# Mutating a minibinder against a RidA family protein

The starting design was an 89-residue minibinder, and its target was a RidA family protein. Nothing was measured in a lab: every structure and every effect described here is a computational prediction.

Target sequence: MERKPILDAKTIGPYSPAQKVGNFLFVSGQIGLNPTTGVLENKDIETETKQTLVNLLAILNSAGYDSGDVISTTVYLKDIGDFAAMNAVYASFFQQGNYPTRATVQVAALPKDARVEISAIAYRQHKR

Starting design: GESIVVFDEENPAVYFHVVMDPEYEEAILEAMLEDLGREEAREFLEEMYKDAKEALEELKKNPEYPPEFLANAKQLIAIIAALLEELDR

In silico complex, binder last:
Amino acid sequence: MERKPILDAKTIGPYSPAQKVGNFLFVSGQIGLNPTTGVLENKDIETETKQTLVNLLAILNSAGYDSGDVISTTVYLKDIGDFAAMNAVYASFFQQGNYPTRATVQVAALPKDARVEISAIAYRQHKR
Amino acid sequence: GESIVVFDEENPAVYFHVVMDPEYEEAILEAMLEDLGREEAREFLEEMYKDAKEALEELKKNPEYPPEFLANAKQLIAIIAALLEELDR
Repeated sequence: MERKPILDAKTIGPYSPAQKVGNFLFVSGQIGLNPTTGVLENKDIETETKQTLVNLLAILNSAGYDSGDVISTTVYLKDIGDFAAMNAVYASFFQQGNYPTRATVQVAALPKDARVEISAIAYRQHKR
Repeated sequence: GESIVVFDEENPAVYFHVVMDPEYEEAILEAMLEDLGREEAREFLEEMYKDAKEALEELKKNPEYPPEFLANAKQLIAIIAALLEELDR
């Protein structure tokens, strides 16, 4: 099965990087691709993680959600040795006391030779 | 830990799954108990569990969704179930 790059910022067509499924918003994995330049912000893992989270937030905001609505993330790391540096940036991105659940996975490779990819699920429980 | 192997012909990556961050799960439950209390935390988790099960069924019916959404929904359901079990102890 052919797998399209999750972070193709120029994707045009019937699908988008975020989709509503029931009361949840599912956001496809994002990498640290700068949307203005089209270049991966890979100076170091901290810069790359920051851009990844900025991209994720932009998608959430475009769908009417914010980081406080995120209830779950999956973090994919090329090298688990980057965990502490990734986590320092990650932790500052979410509100203390309102962190999403998280799974962290070491992978063999990511699109465009990225070091980190983050997907998310957002949820709003009450529509009454 | 667990490992999940995914083959992608265009980008032949091997995925390894490092099992969840248990410290985060415990901290999340503690925060919920502090903010909501046990009864409200249970209600929140039970409603989210129900909603997640419905989302999973929708994902199964429609293969046009990215395959990762199904995996993420299954992961979320497992985490919620674990939190509910912990709440019962």

The binder's second and third helices lay against a largely hydrophobic face of the target. Binder Met48, Ala52, Ala55, Leu59, Phe69, Ala73 and Leu76 together covered target Val21, Phe24, Phe26, Ile71 and Ile121. The first helix rested near target Thr101, and binder Asp21, in the loop before it, formed a salt bridge with target Arg102.

Each trial mutated the incumbent, the best design up to that point, and was compared with it. Mutations always refer to binder positions.

## Trial 1: I28Q+D51V+Y65W

Binder Ile28, in the first helix, packed on target Thr101. Asp51, in the second, hydrogen-bonded to target Asn23 and Tyr123, while the loop residue Tyr65 lay against target Gln19 and Val21.

What this combination did to predicted binding was weaken it sharply, and the starting design stayed. The variant could not be placed reliably on the target. Valine cannot make aspartate's side-chain hydrogen bonds, which may have mattered, but either of the other mutations could also have been responsible.

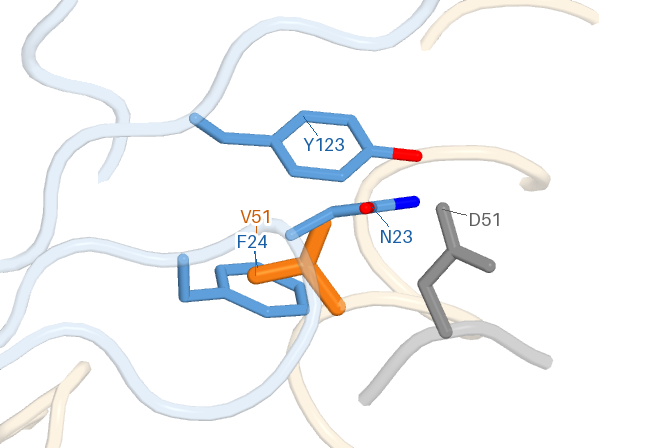
D51V, with the variant laid onto the earlier pose, shows the old side chain in gray, the new one in orange, and target Asn23, Phe24 and Tyr123 in blue. Here and below, any dashes link polar atoms that lie close in one sampled model; the text counts only contacts that most of the models share.

## Trial 2: I28F

This trial changed only binder Ile28, whose steady partner was target Thr101.

In terms of predicted binding, I28F was an improvement, and it became the incumbent. Phe28 kept Thr101 and also reached target Ile71. Binder Glu25 settled against Thr101, while binder Met48 lost touch with Ile71. The larger ring probably covered hydrophobic surface beyond isoleucine's reach.

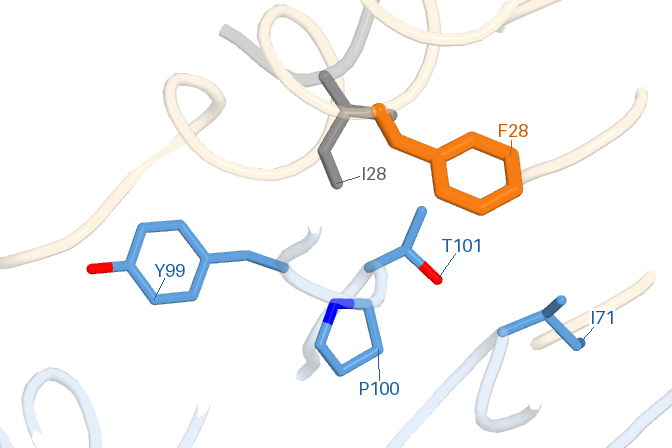
I28F is shown with target Ile71, Tyr99, Pro100 and Thr101.

## Trial 3: E9K+P67F+I79Y

Binder Glu9, in a loop, and Pro67, in the third helix, had no lasting contact with the target. Ile79, further along that helix, packed on target Thr101.

The predicted verdict on this variant was a severely impaired binder, so it was dropped. Tyr79 still met Thr101, and the other two positions remained out of contact. Binder Asn72, however, lost its hydrogen bonds to target Tyr76 and Ser119. The third helix may have been reseated, though no single mutation could be blamed.

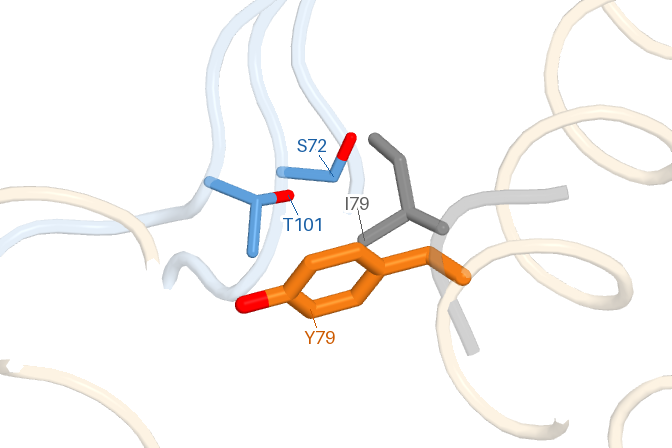
I79Y is shown with target Ser72 and Thr101.

## Trial 4: F69I

Binder Phe69, in the third helix, lay across target Gln19, Phe26 and Ser28.

The effect of F69I on modelled binding was to weaken it, and the incumbent stood. Ile69 kept Gln19 and Phe26 but missed Ser28. The pose shifted, separating binder Leu59 from target Phe26 and ending binder Asp51's packing on target Asn23. A broad, flat ring seemed to seat the binder better than a shorter, branched side chain.

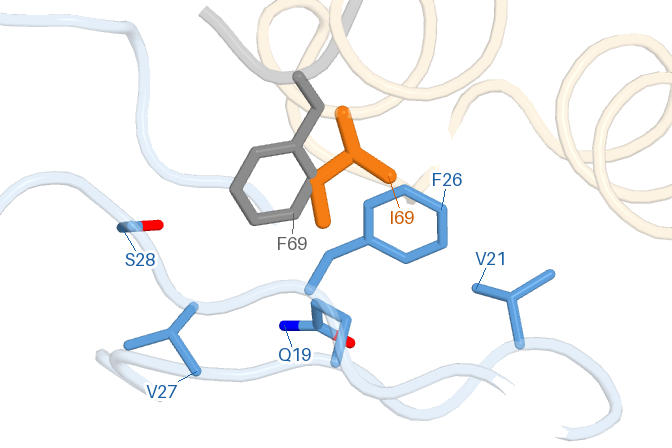
F69I is shown with target Gln19, Val21, Phe26, Val27 and Ser28.

## Trial 5: E9M+A52K+E64A

Binder Glu9 had no steady partner. Ala52, in the second helix, sat against target Phe24, and the loop residue Glu64 made a backbone hydrogen bond to target Tyr15.

For predicted binding, this set was a long step backward from the incumbent and was discarded. No dependable pose emerged. A52K was a plausible cause, since it put a long, charged side chain where a methyl group had met an aromatic ring, but it was not tested alone.

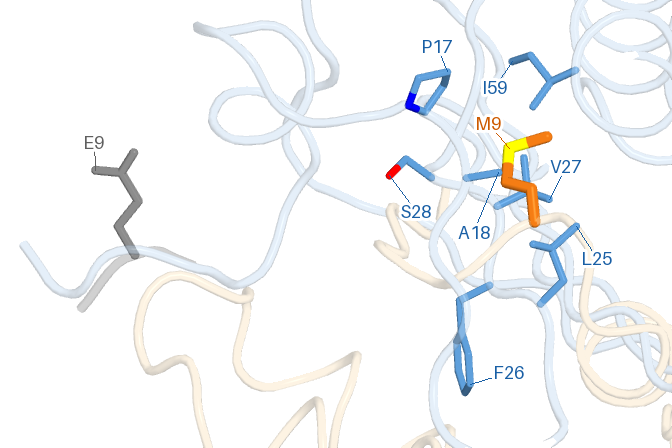
E9M, with the variant laid onto the earlier pose, is shown with target residues including Pro17, Ala18, Phe26 and Val27.

## Trial 6: V5P+A52N+L76D

Binder Val5 made no regular contact, and Ala52 packed on target Phe24. Leu76, in the third helix, nestled among target Phe24, Ile71 and Ile121.

The computed verdict was a heavily impaired binder, which was not kept. Again the complex had no trustworthy arrangement. Burying aspartate among hydrophobic groups is costly because its charge loses water without gaining a partner. That may explain the result, although polar Asn52 or the backbone restriction of Pro5 could have contributed.

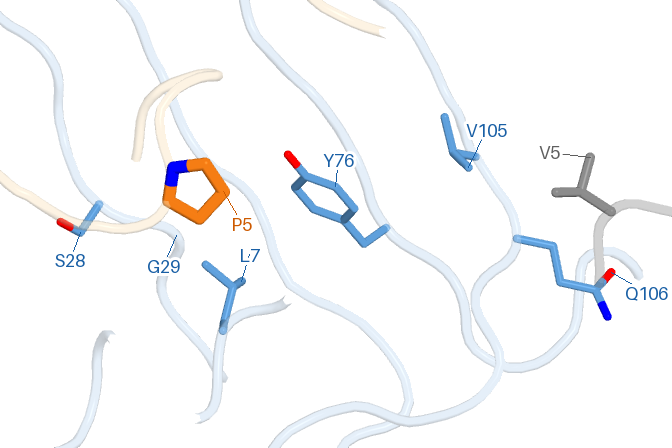
V5P, with the variant laid onto the earlier pose, is shown with target residues including Tyr76, Val105 and Gln106.

## Trial 7: E47D

In the incumbent, binder Glu47 reached from the second helix to form a salt bridge with target Arg128.

What E47D did to predicted binding was leave it about as it was, so Glu47 remained. The shorter aspartate lost the bridge and only grazed target Tyr123. A charge pair at the target's very end is probably exposed and mobile, and so may have been worth little.

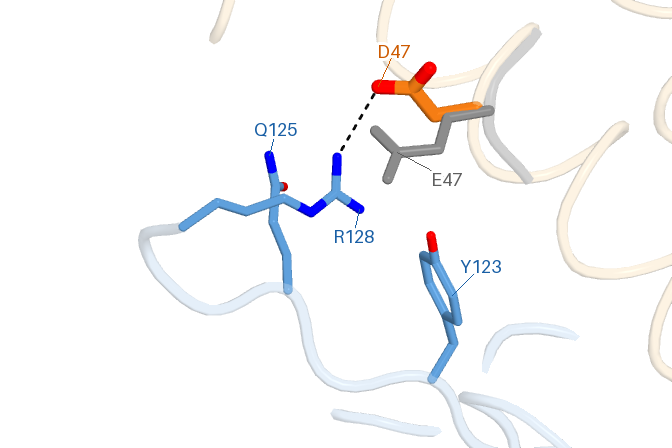
E47D is shown with target Tyr123, Gln125 and Arg128.

## Trial 8: F28L+Y65I+N72L

Binder Phe28 packed on target Ile71 and Thr101, and Tyr65 on target Gln19 and Val21. Asn72, in the third helix, hydrogen-bonded to target Tyr76 and Ser119.

In modelled binding, this trio fell far behind the incumbent and was set aside. Leu28 merely brushed target Tyr99 and Thr101, and Ile65 scarcely reached Gln19. Leu72 packed on target Phe26 and Ile121 but could not make the hydrogen bonds. The new packing apparently failed to offset these combined losses.

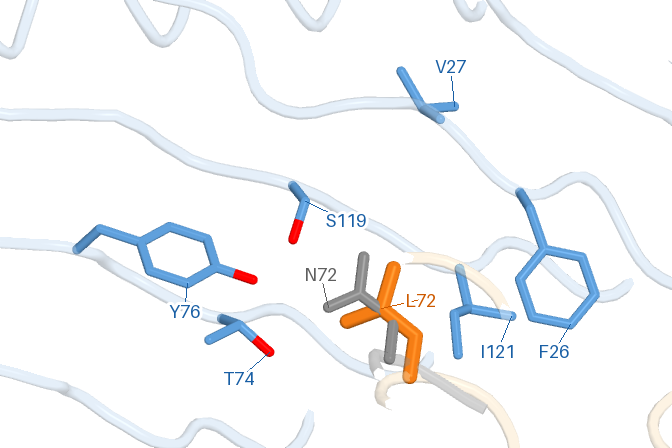
N72L is shown with target Phe26, Val27, Thr74, Tyr76, Ser119 and Ile121.

## Trial 9: Y24F

Binder Tyr24, in the first helix, hydrogen-bonded to target Asn87 and packed on target Tyr90, Tyr99 and Arg102.

The predicted verdict on Y24F was a roughly equivalent binder, and the incumbent was retained. Phe24 on the binder preserved the packing and gave up only the hydrogen bond. The hydroxyl likely added little, as often happens when water can serve as an equally good partner.

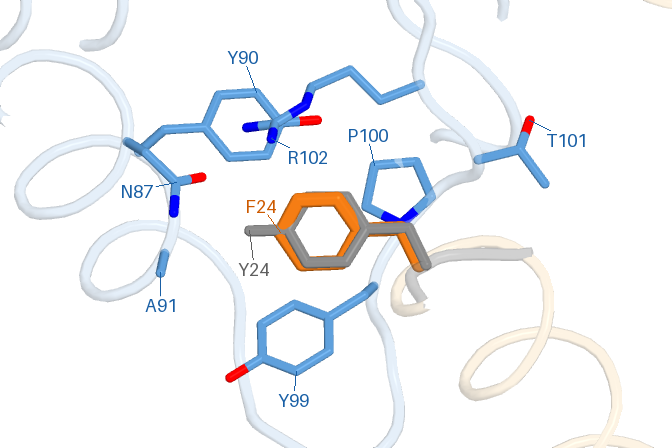
Y24F is shown with target residues including Asn87, Tyr90, Tyr99 and Arg102.

## Trial 10: V19F+Y24A+N72E

Binder Val19, on a strand, packed on target Phe83. Tyr24 still met target Asn87, Tyr90, Tyr99 and Arg102, and Asn72 bonded to target Tyr76 and Ser119.

Together these mutations strengthened predicted binding, and all three entered the incumbent. Phe19 packed on target Ile80 and Thr104 and made a backbone-to-backbone hydrogen bond with Thr104, as paired strands do. Glu72 kept both hydrogen-bond partners, while Ala24 only skimmed target Pro100, Thr101 and Arg102. Better strand pairing may have outweighed the lost tyrosine ring, but the credit could not be divided.

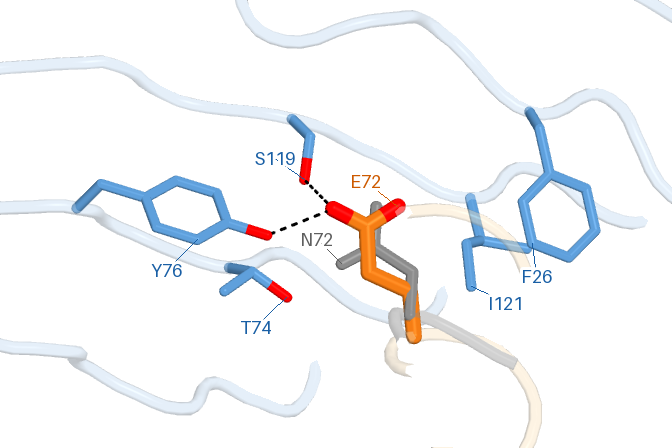
N72E is shown with target Phe26, Thr74, Tyr76, Ser119 and Ile121.

## Trial 11: K74R

Binder Lys74, in the third helix, had no consistent contact with the target.

In terms of expected binding, K74R was neither a gain nor a loss, and Lys74 stayed. Arginine found no partner either. Exchanging one positive side chain for another away from the interface presumably changed little for the target.

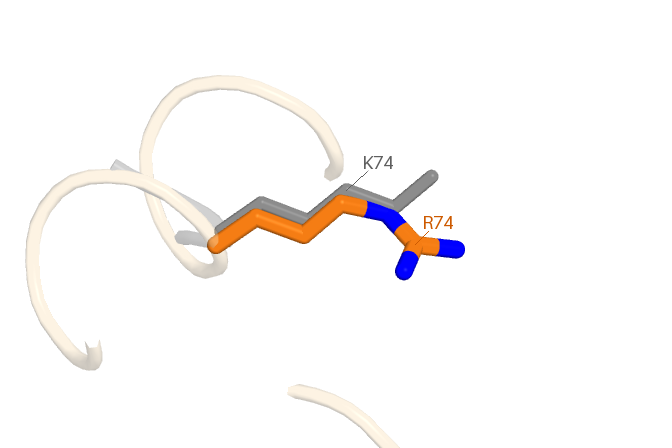
K74R is shown with no target residue near enough to draw.

## Trial 12: D35R+F44E+A71F

Binder Asp35, in the first helix, and Ala71, in the third, had no steady target partners. Phe44, in the second, packed on target Tyr123 and Gln125 and made a backbone hydrogen bond to Gln125.

The computed verdict was an improved binder, and this variant became the incumbent. Arg35 hydrogen-bonded to target Gln125 and the backbone of His126. Glu44 packed on both residues and also bonded to the His126 backbone, while Phe71 reached target Val105. Long polar side chains seemed to suit the target's polar tail, and the ring added hydrophobic contact, but their separate shares were unknown.

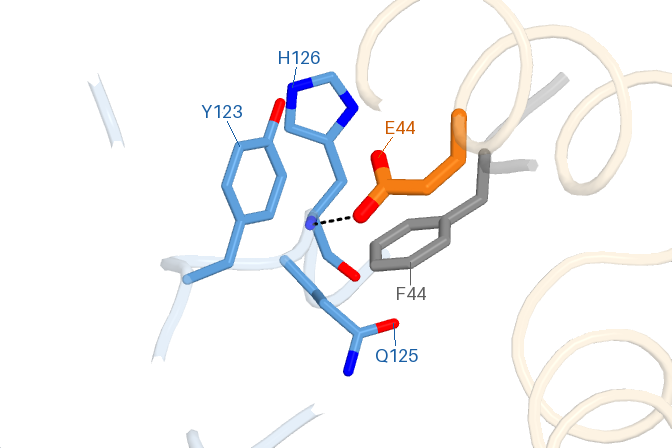
F44E is shown with target Tyr123, Gln125 and His126.

## Trial 13: F16W+L59F+F71Y

Binder Phe16, on the strand, paired its backbone with target Gln106 and packed on Gln106, Val107 and Ala108. Leu59, in the second helix, touched target Val21 and Phe26, and Phe71 touched target Val105.

What these mutations did to predicted binding was weaken it, so none was kept. Trp16 made no steady contact, Phe59 kept the same partners, and Tyr71 only grazed target Tyr76 and Val105. The pose moved, and binder Arg35 lost its bond to target Gln125. All three side chains had grown, perhaps beyond what the existing fit allowed.

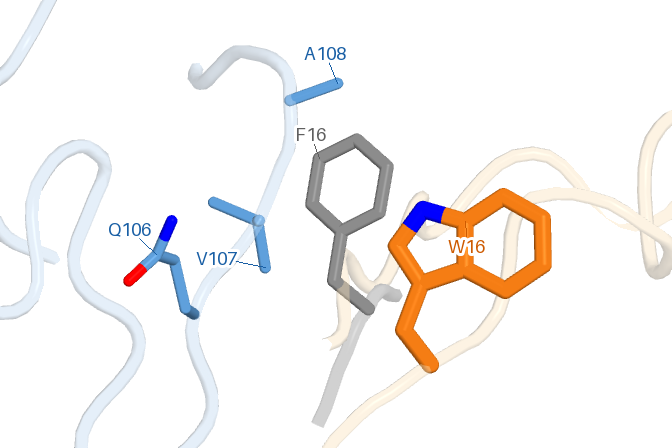
F16W is shown with target Gln106, Val107 and Ala108.

## Trial 14: F28Y+E72N+I79V

Binder Phe28 packed on target Ile71 and Thr101, Glu72 bonded to target Tyr76 and Ser119, and Ile79 rested on Thr101.

In modelled binding, this set was a step backward, and the incumbent held. Tyr28 and Val79 kept their predecessors' partners, and Asn72 even added a hydrogen bond to target Thr74. Elsewhere, binder Arg35 and Glu44 lost contacts with target Gln125. The contacts at the mutated positions did not explain the decline.

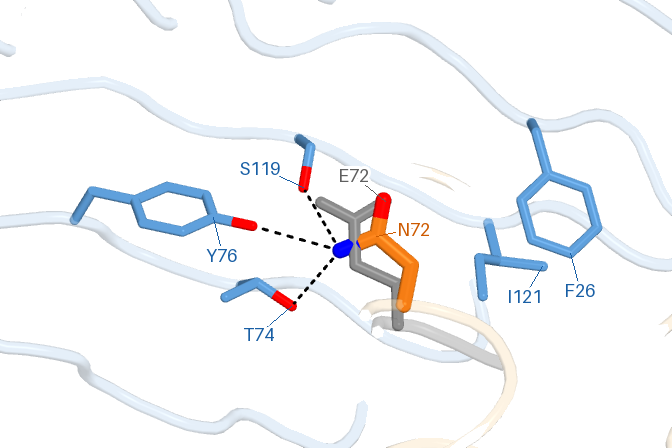
E72N is shown with target Phe26, Thr74, Tyr76, Ser119 and Ile121.

## Trial 15: F7M+M20I+F71N

Binder Phe7, in a loop, had no stable target contact. Met20, on the strand, packed on target Ala103, and Phe71 on target Val105.

The predicted verdict was an impaired binder, and it was not carried forward. Met7 remained out of contact, Ile20 only brushed target Arg102 and Ala103, and Asn71 lost Val105. Thinner hydrophobic cover along this target strand was a likely reason, although the mutations were not separated.

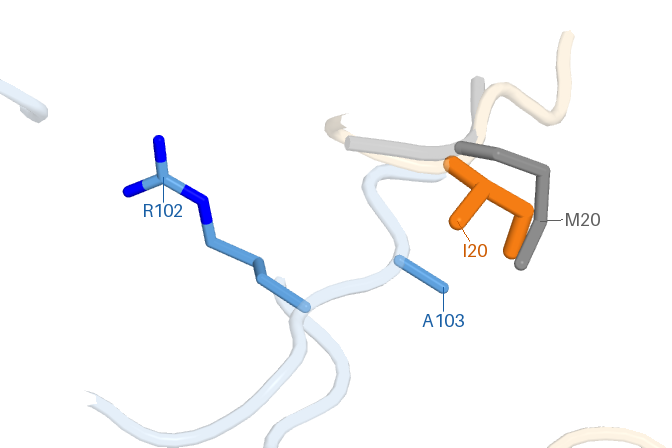
M20I is shown with target Arg102 and Ala103.

## Trial 16: R35L+E40D+E64A

Binder Arg35 hydrogen-bonded to target Gln125 and the His126 backbone. Neither Glu40, in the second helix, nor Glu64 had a steady partner in this incumbent.

The effect on predicted binding was to weaken it greatly, leaving the incumbent in place. None of the new side chains held a target contact, and binder Glu44 stopped packing on Gln125. Leucine probably released the target's tail, since it lacks arginine's hydrogen-bond donors. However, E64A also featured in the large drop of trial 5 and could not be cleared.

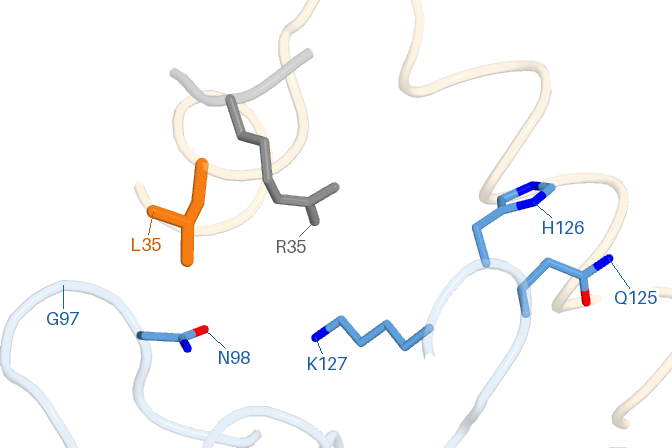
R35L is shown with target Gly97, Asn98, Gln125, His126 and Lys127.

## The final design

The best design came from trial 12 and carried V19F+Y24A+I28F+D35R+F44E+A71F+N72E. Its predicted binding was far better than that of the start, and its interface was modelled with confidence.

Final sequence: GESIVVFDEENPAVYFHVFMDPEAEEAFLEAMLERLGREEAREELEEMYKDAKEALEELKKNPEYPPEFLFEAKQLIAIIAALLEELDR

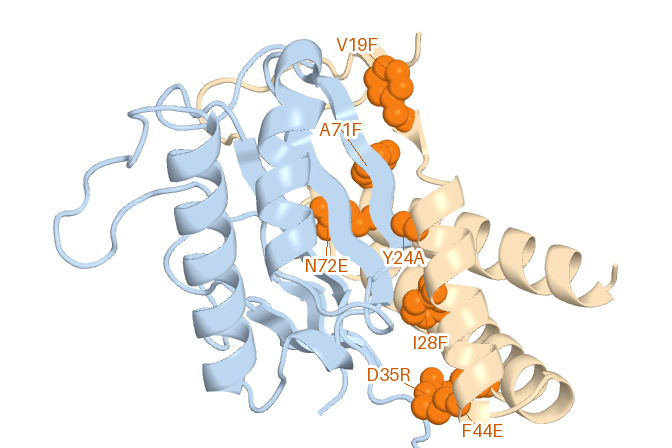
The final complex shows the target in pale blue, the binder in pale orange, and side chains that differ from the start as orange spheres.

## What this target wants from a binder

The predictions favored hydrophobic cover over target Val21, Phe24, Phe26, Ile71 and Ile121, supplied by binder Met48, Leu59, Leu76 and small alanines at 52, 55 and 73. Phenylalanine at binder positions 28 and 69 had the clearest support, each from a single mutation.

The favored design also ran a strand along target residues 102 to 108, using backbone hydrogen bonds and hydrophobic side chains at binder positions 16, 18, 19 and 20, with Phe71 nearby. Its polar contacts joined binder Asp21 to target Arg102, Asp51 to target Asn23 and Tyr123, and Glu72 to target Tyr76 and Ser119. Binder Arg35 and Glu44 held the target's tail. Evidence for these features came from modelled contacts and grouped mutations, so it was less direct.

The predictions were largely indifferent to the hydroxyl at binder position 24, the salt bridge from 47, and lysine versus arginine at 74. They disfavored isoleucine at 69, along with combinations that put polar or charged groups at 52 or 76, removed hydrogen-bonding side chains at 35, 51 or 72, or enlarged 16, 59 and 71 together.